# Mutating a nanobody against a C2H2-type domain-containing protein

The nanobody covered a surface of β-strands and adjoining loops on a C2H2-type domain-containing protein from Actinomycetes, where nonpolar side chains lay among arginines and aspartates. All structures and binding outcomes described here came from computation, and none was measured.

Target sequence: MTDEAARWDRYATLLPPAEAQEFTDCRQIGEQEAGLDLLVTTLLKHRVPISDTTRAEIAVAAEEWGVWGTLAPDLGRCVDGGPGDGSLKLIEQADAVRADPFVVVPWLACPRCDRTLARMHHREGWGDHSLGAIRYVLSDGDAPVGLFDRETLWDAVTELRSPCGRFAREPRY

Starting nanobody (VHH): QLQLVESGGGLVQAGGSMRLSCAASRNFEGYLNGWHRQAPGKQRELVAKILLDFADYADSVKGRFTISRDNTKNTVYLQMNSLKVEDTAVYYCAALNPVTNRKYWGQGTQVTVSS

Co-folded model of the target and the binder:
Amino acid sequence: MTDEAARWDRYATLLPPAEAQEFTDCRQIGEQEAGLDLLVTTLLKHRVPISDTTRAEIAVAAEEWGVWGTLAPDLGRCVDGGPGDGSLKLIEQADAVRADPFVVVPWLACPRCDRTLARMHHREGWGDHSLGAIRYVLSDGDAPVGLFDRETLWDAVTELRSPCGRFAREPRY
Amino acid sequence: QLQLVESGGGLVQAGGSMRLSCAASRNFEGYLNGWHRQAPGKQRELVAKILLDFADYADSVKGRFTISRDNTKNTVYLQMNSLKVEDTAVYYCAALNPVTNRKYWGQGTQVTVSS
């Protein structure tokens, strides 16, 4: 079972049986964009509480599948179900940092420490930036400690929610 | 506090080559790295920049200069080929923290190209 399949199985438990089946079918046939839209729409319509961790994980899936910009408003309107396992949180109000030629927008946080993951965009024209992120910046406080792309986005999330303190990177012996 | 130290500058004949190095005091993989230069009486100008595997160059040095990075040594390089007298300048290594927009600069290294 892939990590995606396991995550989608967990999200399906939040849905009524018919929608849960449709959601699962979307992943199985490669229509993840449609599945994520169904998920967020159904959670909002039925006022299903979702934890901070679940909300943040759905945001990552939406970014991975290129629909974060479309789904973000409705996902933000879903009912708050508390912290969950406390490993991950979506940053609700984030000030963009201009780091020419890029714009960097804080996006996800570890609730237990200063680590964050930000979306990095190209700045385009006056004040504008690209619709999709080109990179993701993992930070420990003010220090950038890693760069990721869409193909490694879930690796970045894994590092973000790892136990706080020194990075548990492989030591050289 | 990130510290940057340049090396490799000096005197070179026109048409020659030189490689500059910039060693960082810690891992700076998440930073935007660049080389700037300042000729006598002129403003500092960007020469080359690199982020991860993406590099970009000023028009005046395209095809002659190459920026590169060795993450295992926390070092960024500027390979300068086909040097011209107009390349004479103090060259500065820079790192931009994209999270804070803070810039860090090295001390600079003189490159002098003689005719």
């Amino acid at each position: 079972m892939t990590d995606e399949a396991a995550r989608w199985d967990r999200y399906a438990t939040l849905l009524p049986p018919a929608e849960a089946q449709e959601f699962t079918d979307c992943r199985q046939i490669g229509e993840q964009e449609a599945g994520l839209d169904l998920l967020v729409t159904t959670l909002l319509k039925h006022r299903v509480p979702i934890s901070d961790t679940t909300r943040a994980e759905i945001a990552v899936a939406a970014e991975e599948w290129g629909v974060w910009g479309t789904l973000a408003p409705d996902l933000g309107r879903c009912v708050d179900g508390g912290p969950g396992d406390g490993s991950l949180k979506l940053i609700e109000q984030a000030d963009a940092v201009r780091a020419d030629p890029f714009v960097v927008v804080p996006w996800l946080a570890c609730p237990r420490c200063d680590r964050t993951l930000a979306r990095m965009h190209h700045r385009e024209g006056w004040g504008d930036h690209s619709l999709g992120a080109i990179r993701y910046v993992l930070s420990d406080g003010d220090a950038p400690v890693g760069l990721f792309d869409r193909e490694t986005l879930w690796d970045a999330v894994t590092e973000l929610r790892s136990p706080c303190g020194r990075f548990a990177r492989e030591p050289r012996y | 506090q990130l510290q940057l130290v340049e090396s490799g500058g000096g005197l070179v004949q026109a048409g020659g080559s030189m490689r500059l190095s910039c060693a960082a005091s810690r891992n700076f993989e998440g930073y935007l790295n660049g080389w700037h230069r300042q000729a006598p009486g002129k403003q500092r100008e960007l020469v080359a920049k690199i982020l991860l595997d993406f590099a970009d160059y000023a028009d005046s040095v395209k095809g002659r200069f190459t920026i590169s990075r060795d993450n295992t040594k926390n070092t960024v390089y500027l390979q300068m080929n086909s040097l011209k007298v107009e390349d004479t300048a103090v060259y500065y290594c820079a790192a931009l923290n994209p999270v804070t927009n803070r810039k860090y600069w090295g001390q600079g290294t003189q490159v002098t190209v003689s005719s």

Numbering runs sequentially along each chain and follows no antibody scheme. Residues belong to the nanobody unless labelled as the target's. Each step mutated the parent, meaning the best design up to that point, and mutations were carried forward only where stated.

## 1. L52I, L96D, N97D and P98M

In CDR2, L52 rested against target R135. In CDR3, L96 touched target A99, N97 hydrogen-bonded to the backbone of target D142 and touched target P144, and P98 met target M120 and P144. Computed binding went down with the four mutations. No reliable pose emerged, possibly because the new aspartates brought charge to nonpolar contacts and close to an acidic target residue.

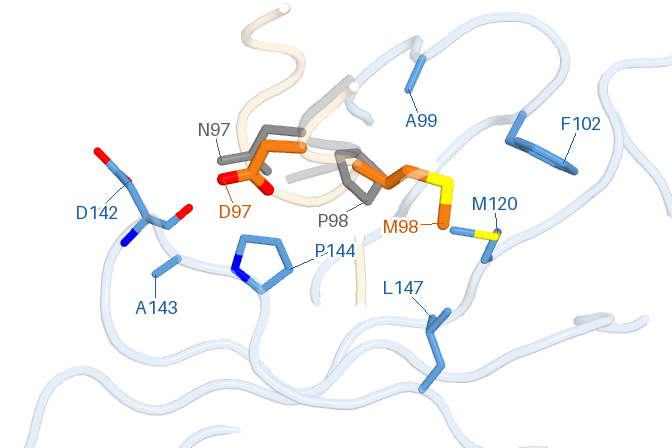
P98M and N97D laid onto the parent's pose near target M120, D142 and P144, with old side chains gray, new ones orange and target residues blue. These views use one predicted model apiece and draw its polar contacts as dashes; some don't hold up in repeat predictions, and the text doesn't count them.

## 2. T100V and N101F

T100 lay against target D142, while N101 contacted target R98 and A99 and hydrogen-bonded to the arginine's backbone. Making both nonpolar was expected to hurt. The variant could not be placed with confidence, so the cause was uncertain, although a phenylalanine side chain lacks asparagine's hydrogen-bonding groups.

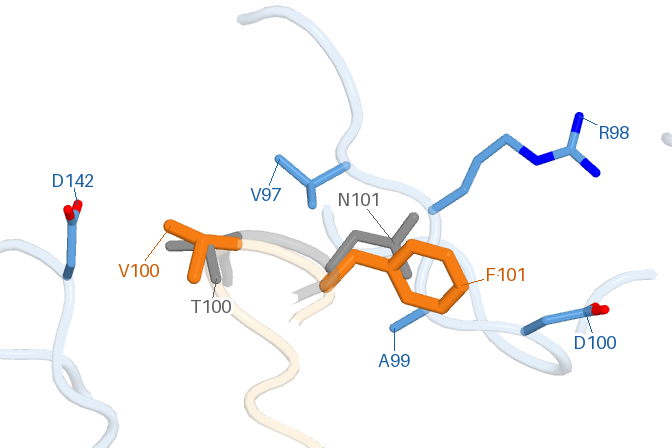
N101F and T100V beside target R98, A99 and D142.

## 3. L52F, D53Y, N97Y and N101I

L52 touched target R135, and D53 formed a salt bridge with it. N97 and N101 bonded to the target backbone. By the model, this variant was less likely to bind. Its contacts were unresolved, but replacing the salt-bridging residue and both asparagines probably removed polar anchors.

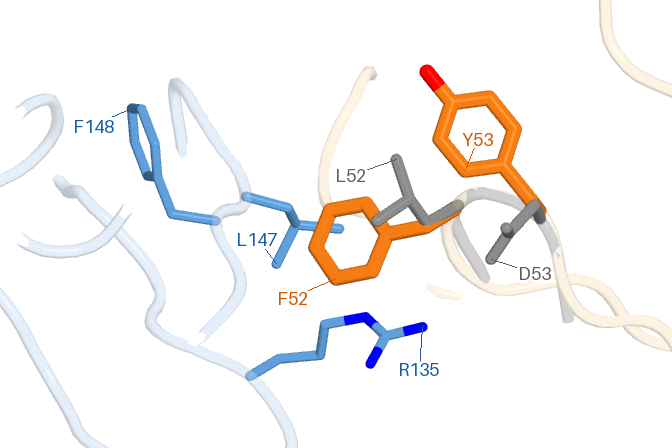
L52F and D53Y superimposed on the parent's pose, with target R135, L147 and F148.

## 4. E29V and N97Y

E29 in CDR1 only grazed target L147, whereas N97 engaged target D142 and P144. The pair of mutations was predicted to be damaging. No dependable pose was available, but a tyrosine ring may have been unable to fit where asparagine approached the target backbone.

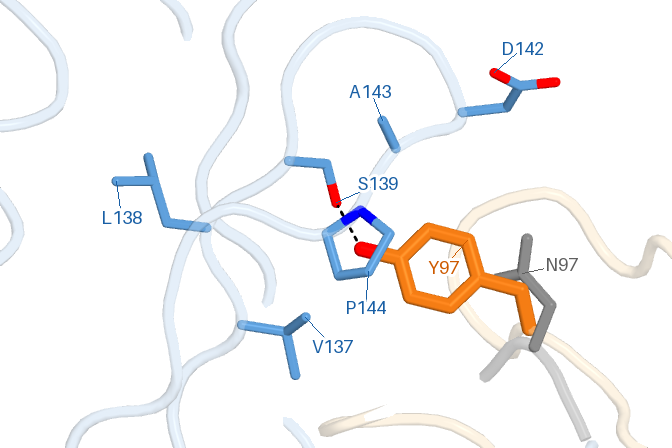
N97Y with target S139, D142 and P144.

## 5. L51G and N101E

L51 leaned on target F102, and N101 sat against target R98 and A99. The modelled interaction got weaker, and the binding geometry became uncertain. Glycine plausibly left the target's aromatic ring less covered, though the effect of the glutamate could not be separated.

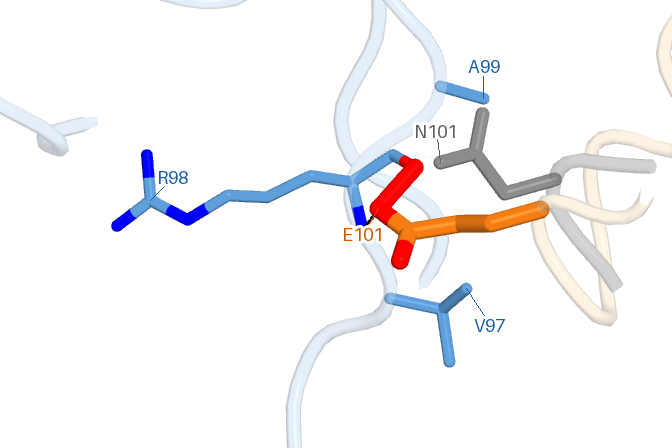
N101E next to target V97, R98 and A99.

## 6. F54Y and N101G

F54 in CDR2 had no consistent partner, while N101 held its hydrogen bond to target R98. Computed binding rose sharply, and the variant became the parent.

Y54 merely brushed target R135, and G101 lost the hydrogen bond, only skimming target V97, R98 and A99. V99 gained contact with target S139 as P98 left target M120. These contacts did not readily explain so large a gain. Glycine may have relieved crowding or allowed a more favorable CDR3 conformation, but neither mutation was tested alone.

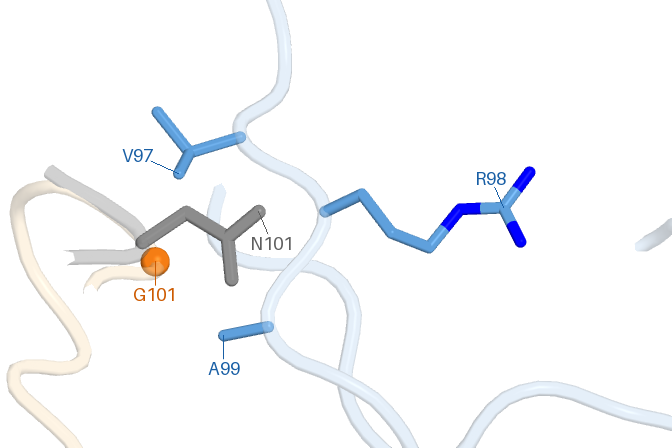
N101G alongside target V97, R98 and A99.

## 7. E29W, Y31I, T100M and K103Y

Y31 contacted target P144, and T100 contacted target D142. E29 lightly touched target P144 and V145, as K103 did target D100. The mutations were predicted to be very damaging and left no trustworthy pose. Aromatic rings stack well on proline, so the loss of Y31 was one possible cause.

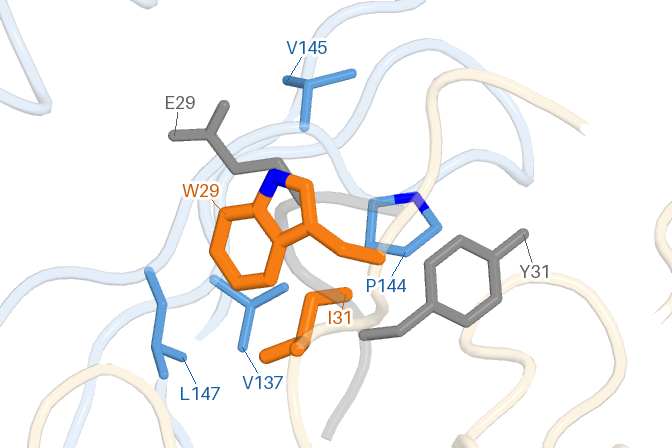
E29W and Y31I laid onto the parent's pose near target P144, V145 and L147.

## 8. E29G, G30Y, Y31T and N97T

E29 and G30 skirted the target strand around P144 and V145, Y31 rested on that proline, and N97 bonded to target D142. This variant was far less likely to bind, by the model.

The nanobody shifted. Y30 lay along target P144 to L147 and T31 still met target P144, but T97 touched target D142 without the hydrogen bond. L32 left target F102, M120 and L147 for target A99, while L52 and Y54 reached target F102 and P101, respectively. The added contacts apparently could not offset the lost bond and leucine packing.

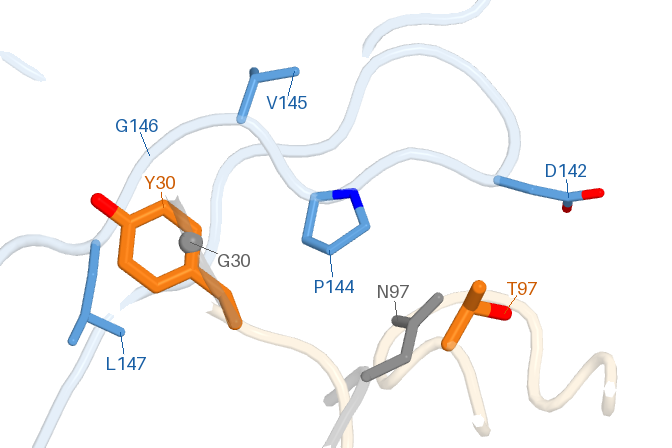
G30Y and N97T with target D142 and P144 to L147.

## 9. L32M and P98V

L32 in CDR1 sat among target F102, M120 and L147, and P98 touched target V137 and P144. The modelled interaction got stronger, and both mutations were kept.

In a shifted pose, M32 contacted target A99 and F102, and V98 settled against target A99, V104, M120 and V137. K49 gained a salt bridge and a backbone hydrogen bond with target D100, and L51 reached target M120. L52 lost target F148, and V99 lost target S139 and D142. Flexible methionine and branched valine probably seated the nanobody better on the nonpolar face of the strands.

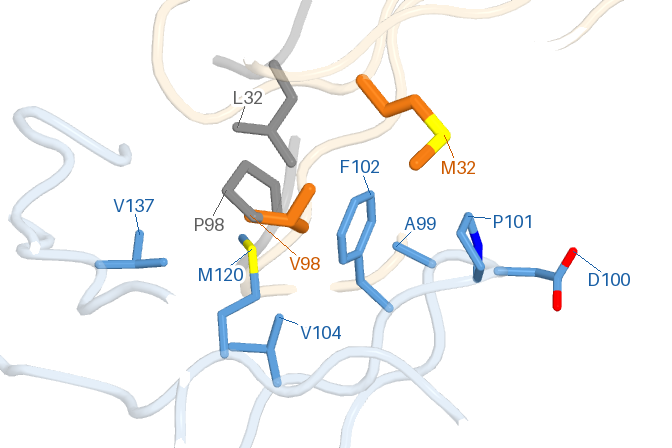
P98V and L32M among target A99, F102, V104 and M120.

## 10. E29L, Y31V, Y54L and N97R

E29 was in marginal contact with target V145 to L147. Y31 and Y54 covered target P144 and F102, respectively, and N97 retained its bond to target D142. Computed binding fell steeply, with no credible pose. Removing both aromatic rings and putting a long arginine at the hydrogen-bonding site could each have contributed.

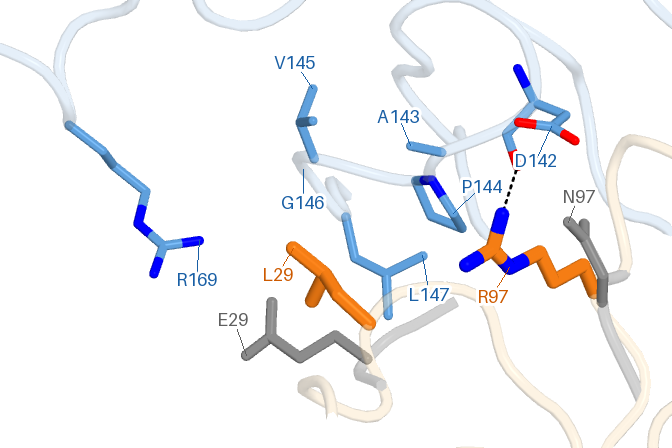
E29L and N97R near target D142, P144 and L147.

## 11. V99Y and T100M

In CDR3, V99 adjoined target V137 and T100 adjoined target D142. Enlarging both was expected to hurt badly. The new contacts could not be established, but this part of the loop may have needed compact, β-branched side chains.

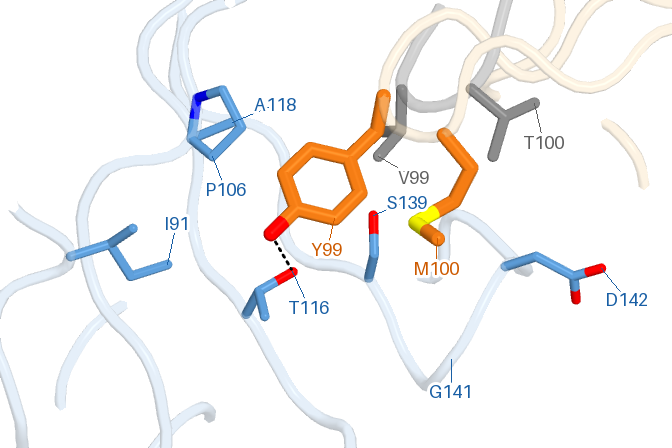
V99Y and T100M with target S139, G141 and D142.

## 12. N97M and T100Y

Both original residues met target D142, N97 through its hydrogen bond and T100 through packing. The modelled interaction became much weaker, and no pose was convincing. Methionine has no amide, so a lost hydrogen bond was a plausible cause, as was the bulk of tyrosine.

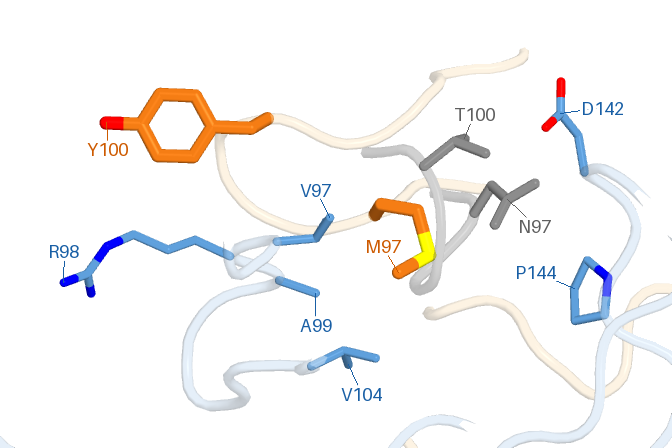
N97M and T100Y overlaid on the parent's pose, with target A99, D142 and P144.

## 13. G30A, L52A, D56E and T100I

G30 grazed target P144, L52 lay against target R135 and L147, D56 had no stable contact, and T100 touched target D142. The combination was predicted to be advantageous and became the parent.

A30 fitted against target P144 and G146, A52 made only light contact with the leucine's former partners, E56 brushed target P101, and I100 stayed on target D142. V98 lost target V137, while D53 regained its salt bridge to target R135, which had lapsed. The added methyl at position 30 may have filled a small gap, and trimming position 52 may have given the arginine room.

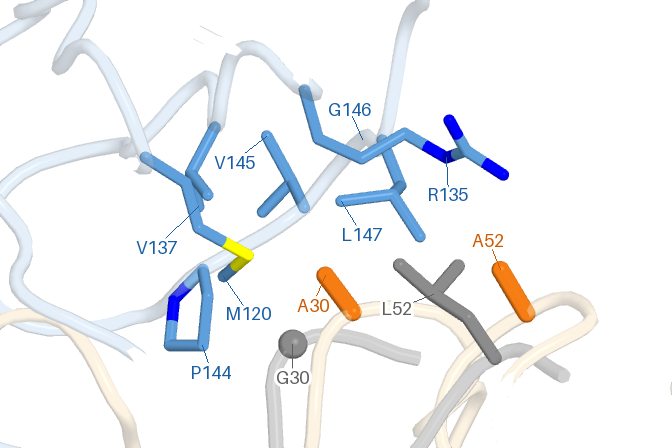
G30A and L52A beside target R135, P144, G146 and L147.

## 14. A30K and G101A

A30 sat on target P144 and G146, and G101 scarcely reached target V97. Computed binding dropped by a wide margin.

K30 added target V145, and A101 pressed on target A99. M32 traded target A99 for P101, and V99 traded target V137 for S139 and P144. Larger side chains at these two sites seemed to displace packing elsewhere, though either mutation could have been responsible.

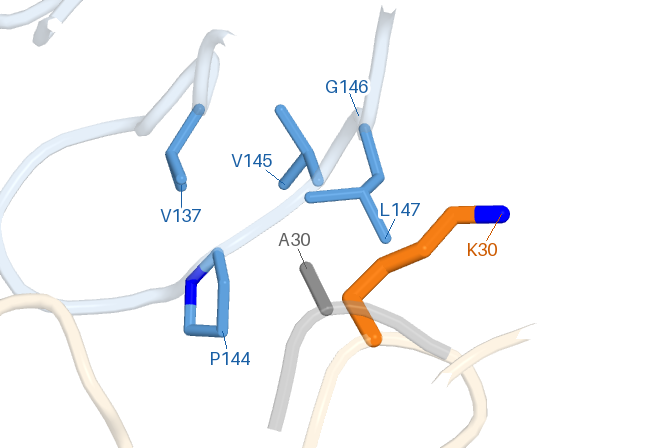
A30K against target P144, V145 and G146.

## 15. N33V and V98I

N33 made no lasting contact, whereas V98 touched target A99, V104 and M120. The mutations were predicted to be tolerated, with essentially no change, and the parent was retained. V33 also lacked a steady partner, and I98 exchanged target M120 for V137, which suggested an even trade of nonpolar contacts.

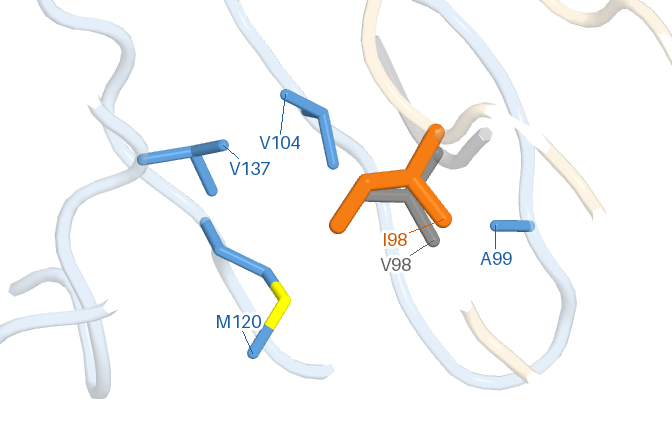
V98I among target A99, V104, M120 and V137.

## 16. F28I, A55I, L96F and V98W

Neither F28 nor A55 consistently touched the target. L96 met target A99, and V98 met target A99, V104 and M120. By the model, the variant was more likely to bind, so all four mutations were carried forward.

F96 and W98 kept those contacts and extended to target V97 and F102, respectively. V99 moved from target V137 to D142 and P144. Because I28 and I55 had no steady contacts, fuller coverage of the nonpolar patch by the new rings was the likeliest explanation, although it was not isolated.

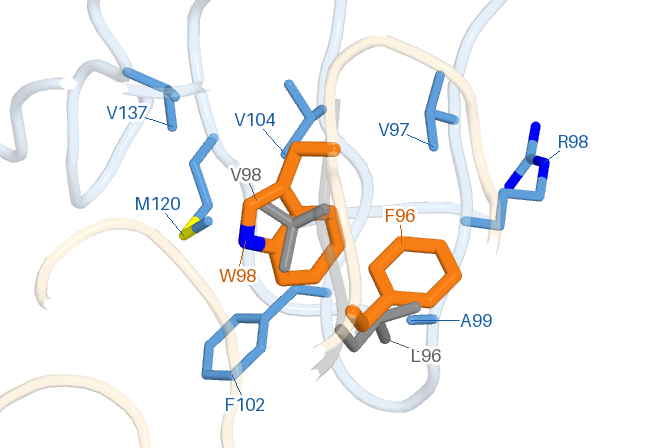
V98W and L96F with target V97, A99, F102, V104 and M120.

## 17. A30L, Y31F, L51W and A52V

A30 and Y31 both contacted target P144, L51 nestled among target F102, M120 and L147, and A52 skimmed target R135 and L147. This set was predicted to be highly damaging.

L30 spanned target P144 to G146, F31 and W51 kept their predecessors' partners, and V52 lay on target L147. However, N97 lost target P144, W98 exchanged target A99 and F102 for V137 and P144, and V99 gained target S139. Extra bulk in CDR1 and CDR2 may have pushed CDR3 out of position.

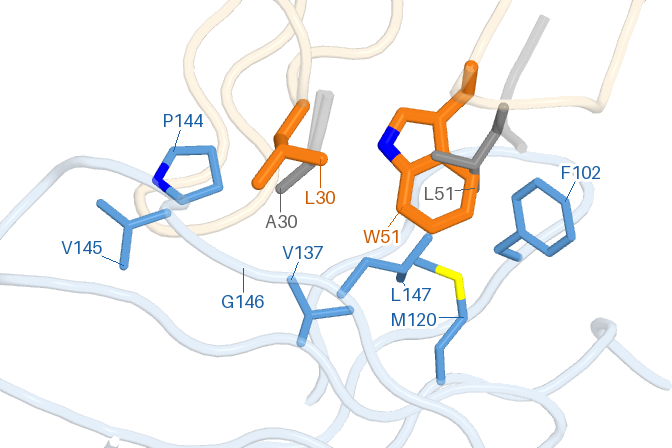
A30L and L51W near target F102, M120, P144 and L147.

## 18. R26W, M32Q, Y54V and N97Y

R26 lightly touched target A143 and V145. M32 covered target A99 and F102, Y54 covered target P101 and F102, and N97 bonded to target D142. The modelled interaction weakened greatly, and the pose was unreliable. Poorer nonpolar cover for target F102 and loss of the asparagine's hydrogen bond were both possible causes.

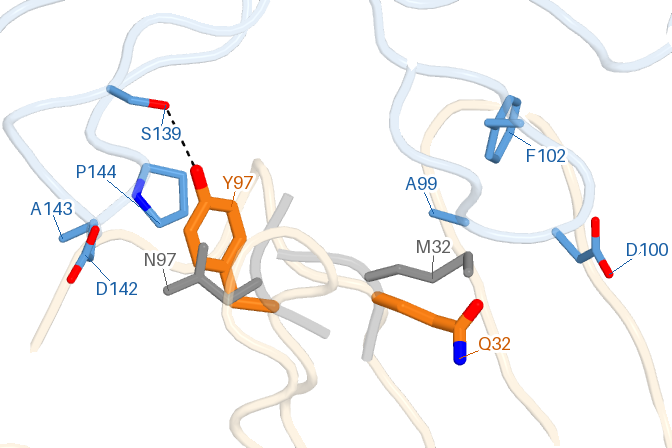
N97Y and M32Q with target A99, F102, D142 and P144.

## The resulting design

The best design came from step 16 and was predicted to be far more likely to bind than the starting nanobody. It carried F28I, G30A, L32M, L52A, F54Y, A55I, D56E, L96F, P98W, T100I and N101G, and its interface was modelled with confidence.

Final sequence: QLQLVESGGGLVQAGGSMRLSCAASRNIEAYMNGWHRQAPGKQRELVAKILADYIEYADSVKGRFTISRDNTKNTVYLQMNSLKVEDTAVYYCAAFNWVIGRKYWGQGTQVTVSS

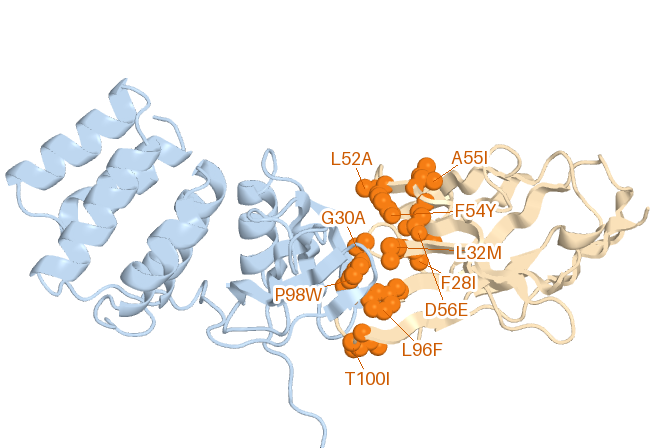
The final complex, with the target pale blue, the nanobody pale orange and side chains that differ from the start as orange spheres.

## What the predictions favored

The predictions favored nonpolar cover for the patch around target A99, F102, V104 and M120. M32, L51 and the aromatic Y54, F96 and W98 supplied it, and position 98 also accepted valine or isoleucine. Y31 lay on target P144, and the β-branched V99 and I100 rested against the loop at target D142.

Polar anchors surrounded this patch: N97 to the backbone of target D142, K49 to the backbone of target D100, and D53 to the charge of target R135. Every variant that replaced N97 had lower computed binding, although each carried other mutations. E56 ended near the like charge of target D100, so it was a doubtful feature to copy.

Small residues were favored at positions 30 and 52 (alanine) and 101 (glycine). The changes to avoid were added bulk at those sites, glycine or tryptophan at 51, methionine or tyrosine at 100, and polar substitutions over the nonpolar patch. Because mutations always came in groups, each of these preferences remained an inference.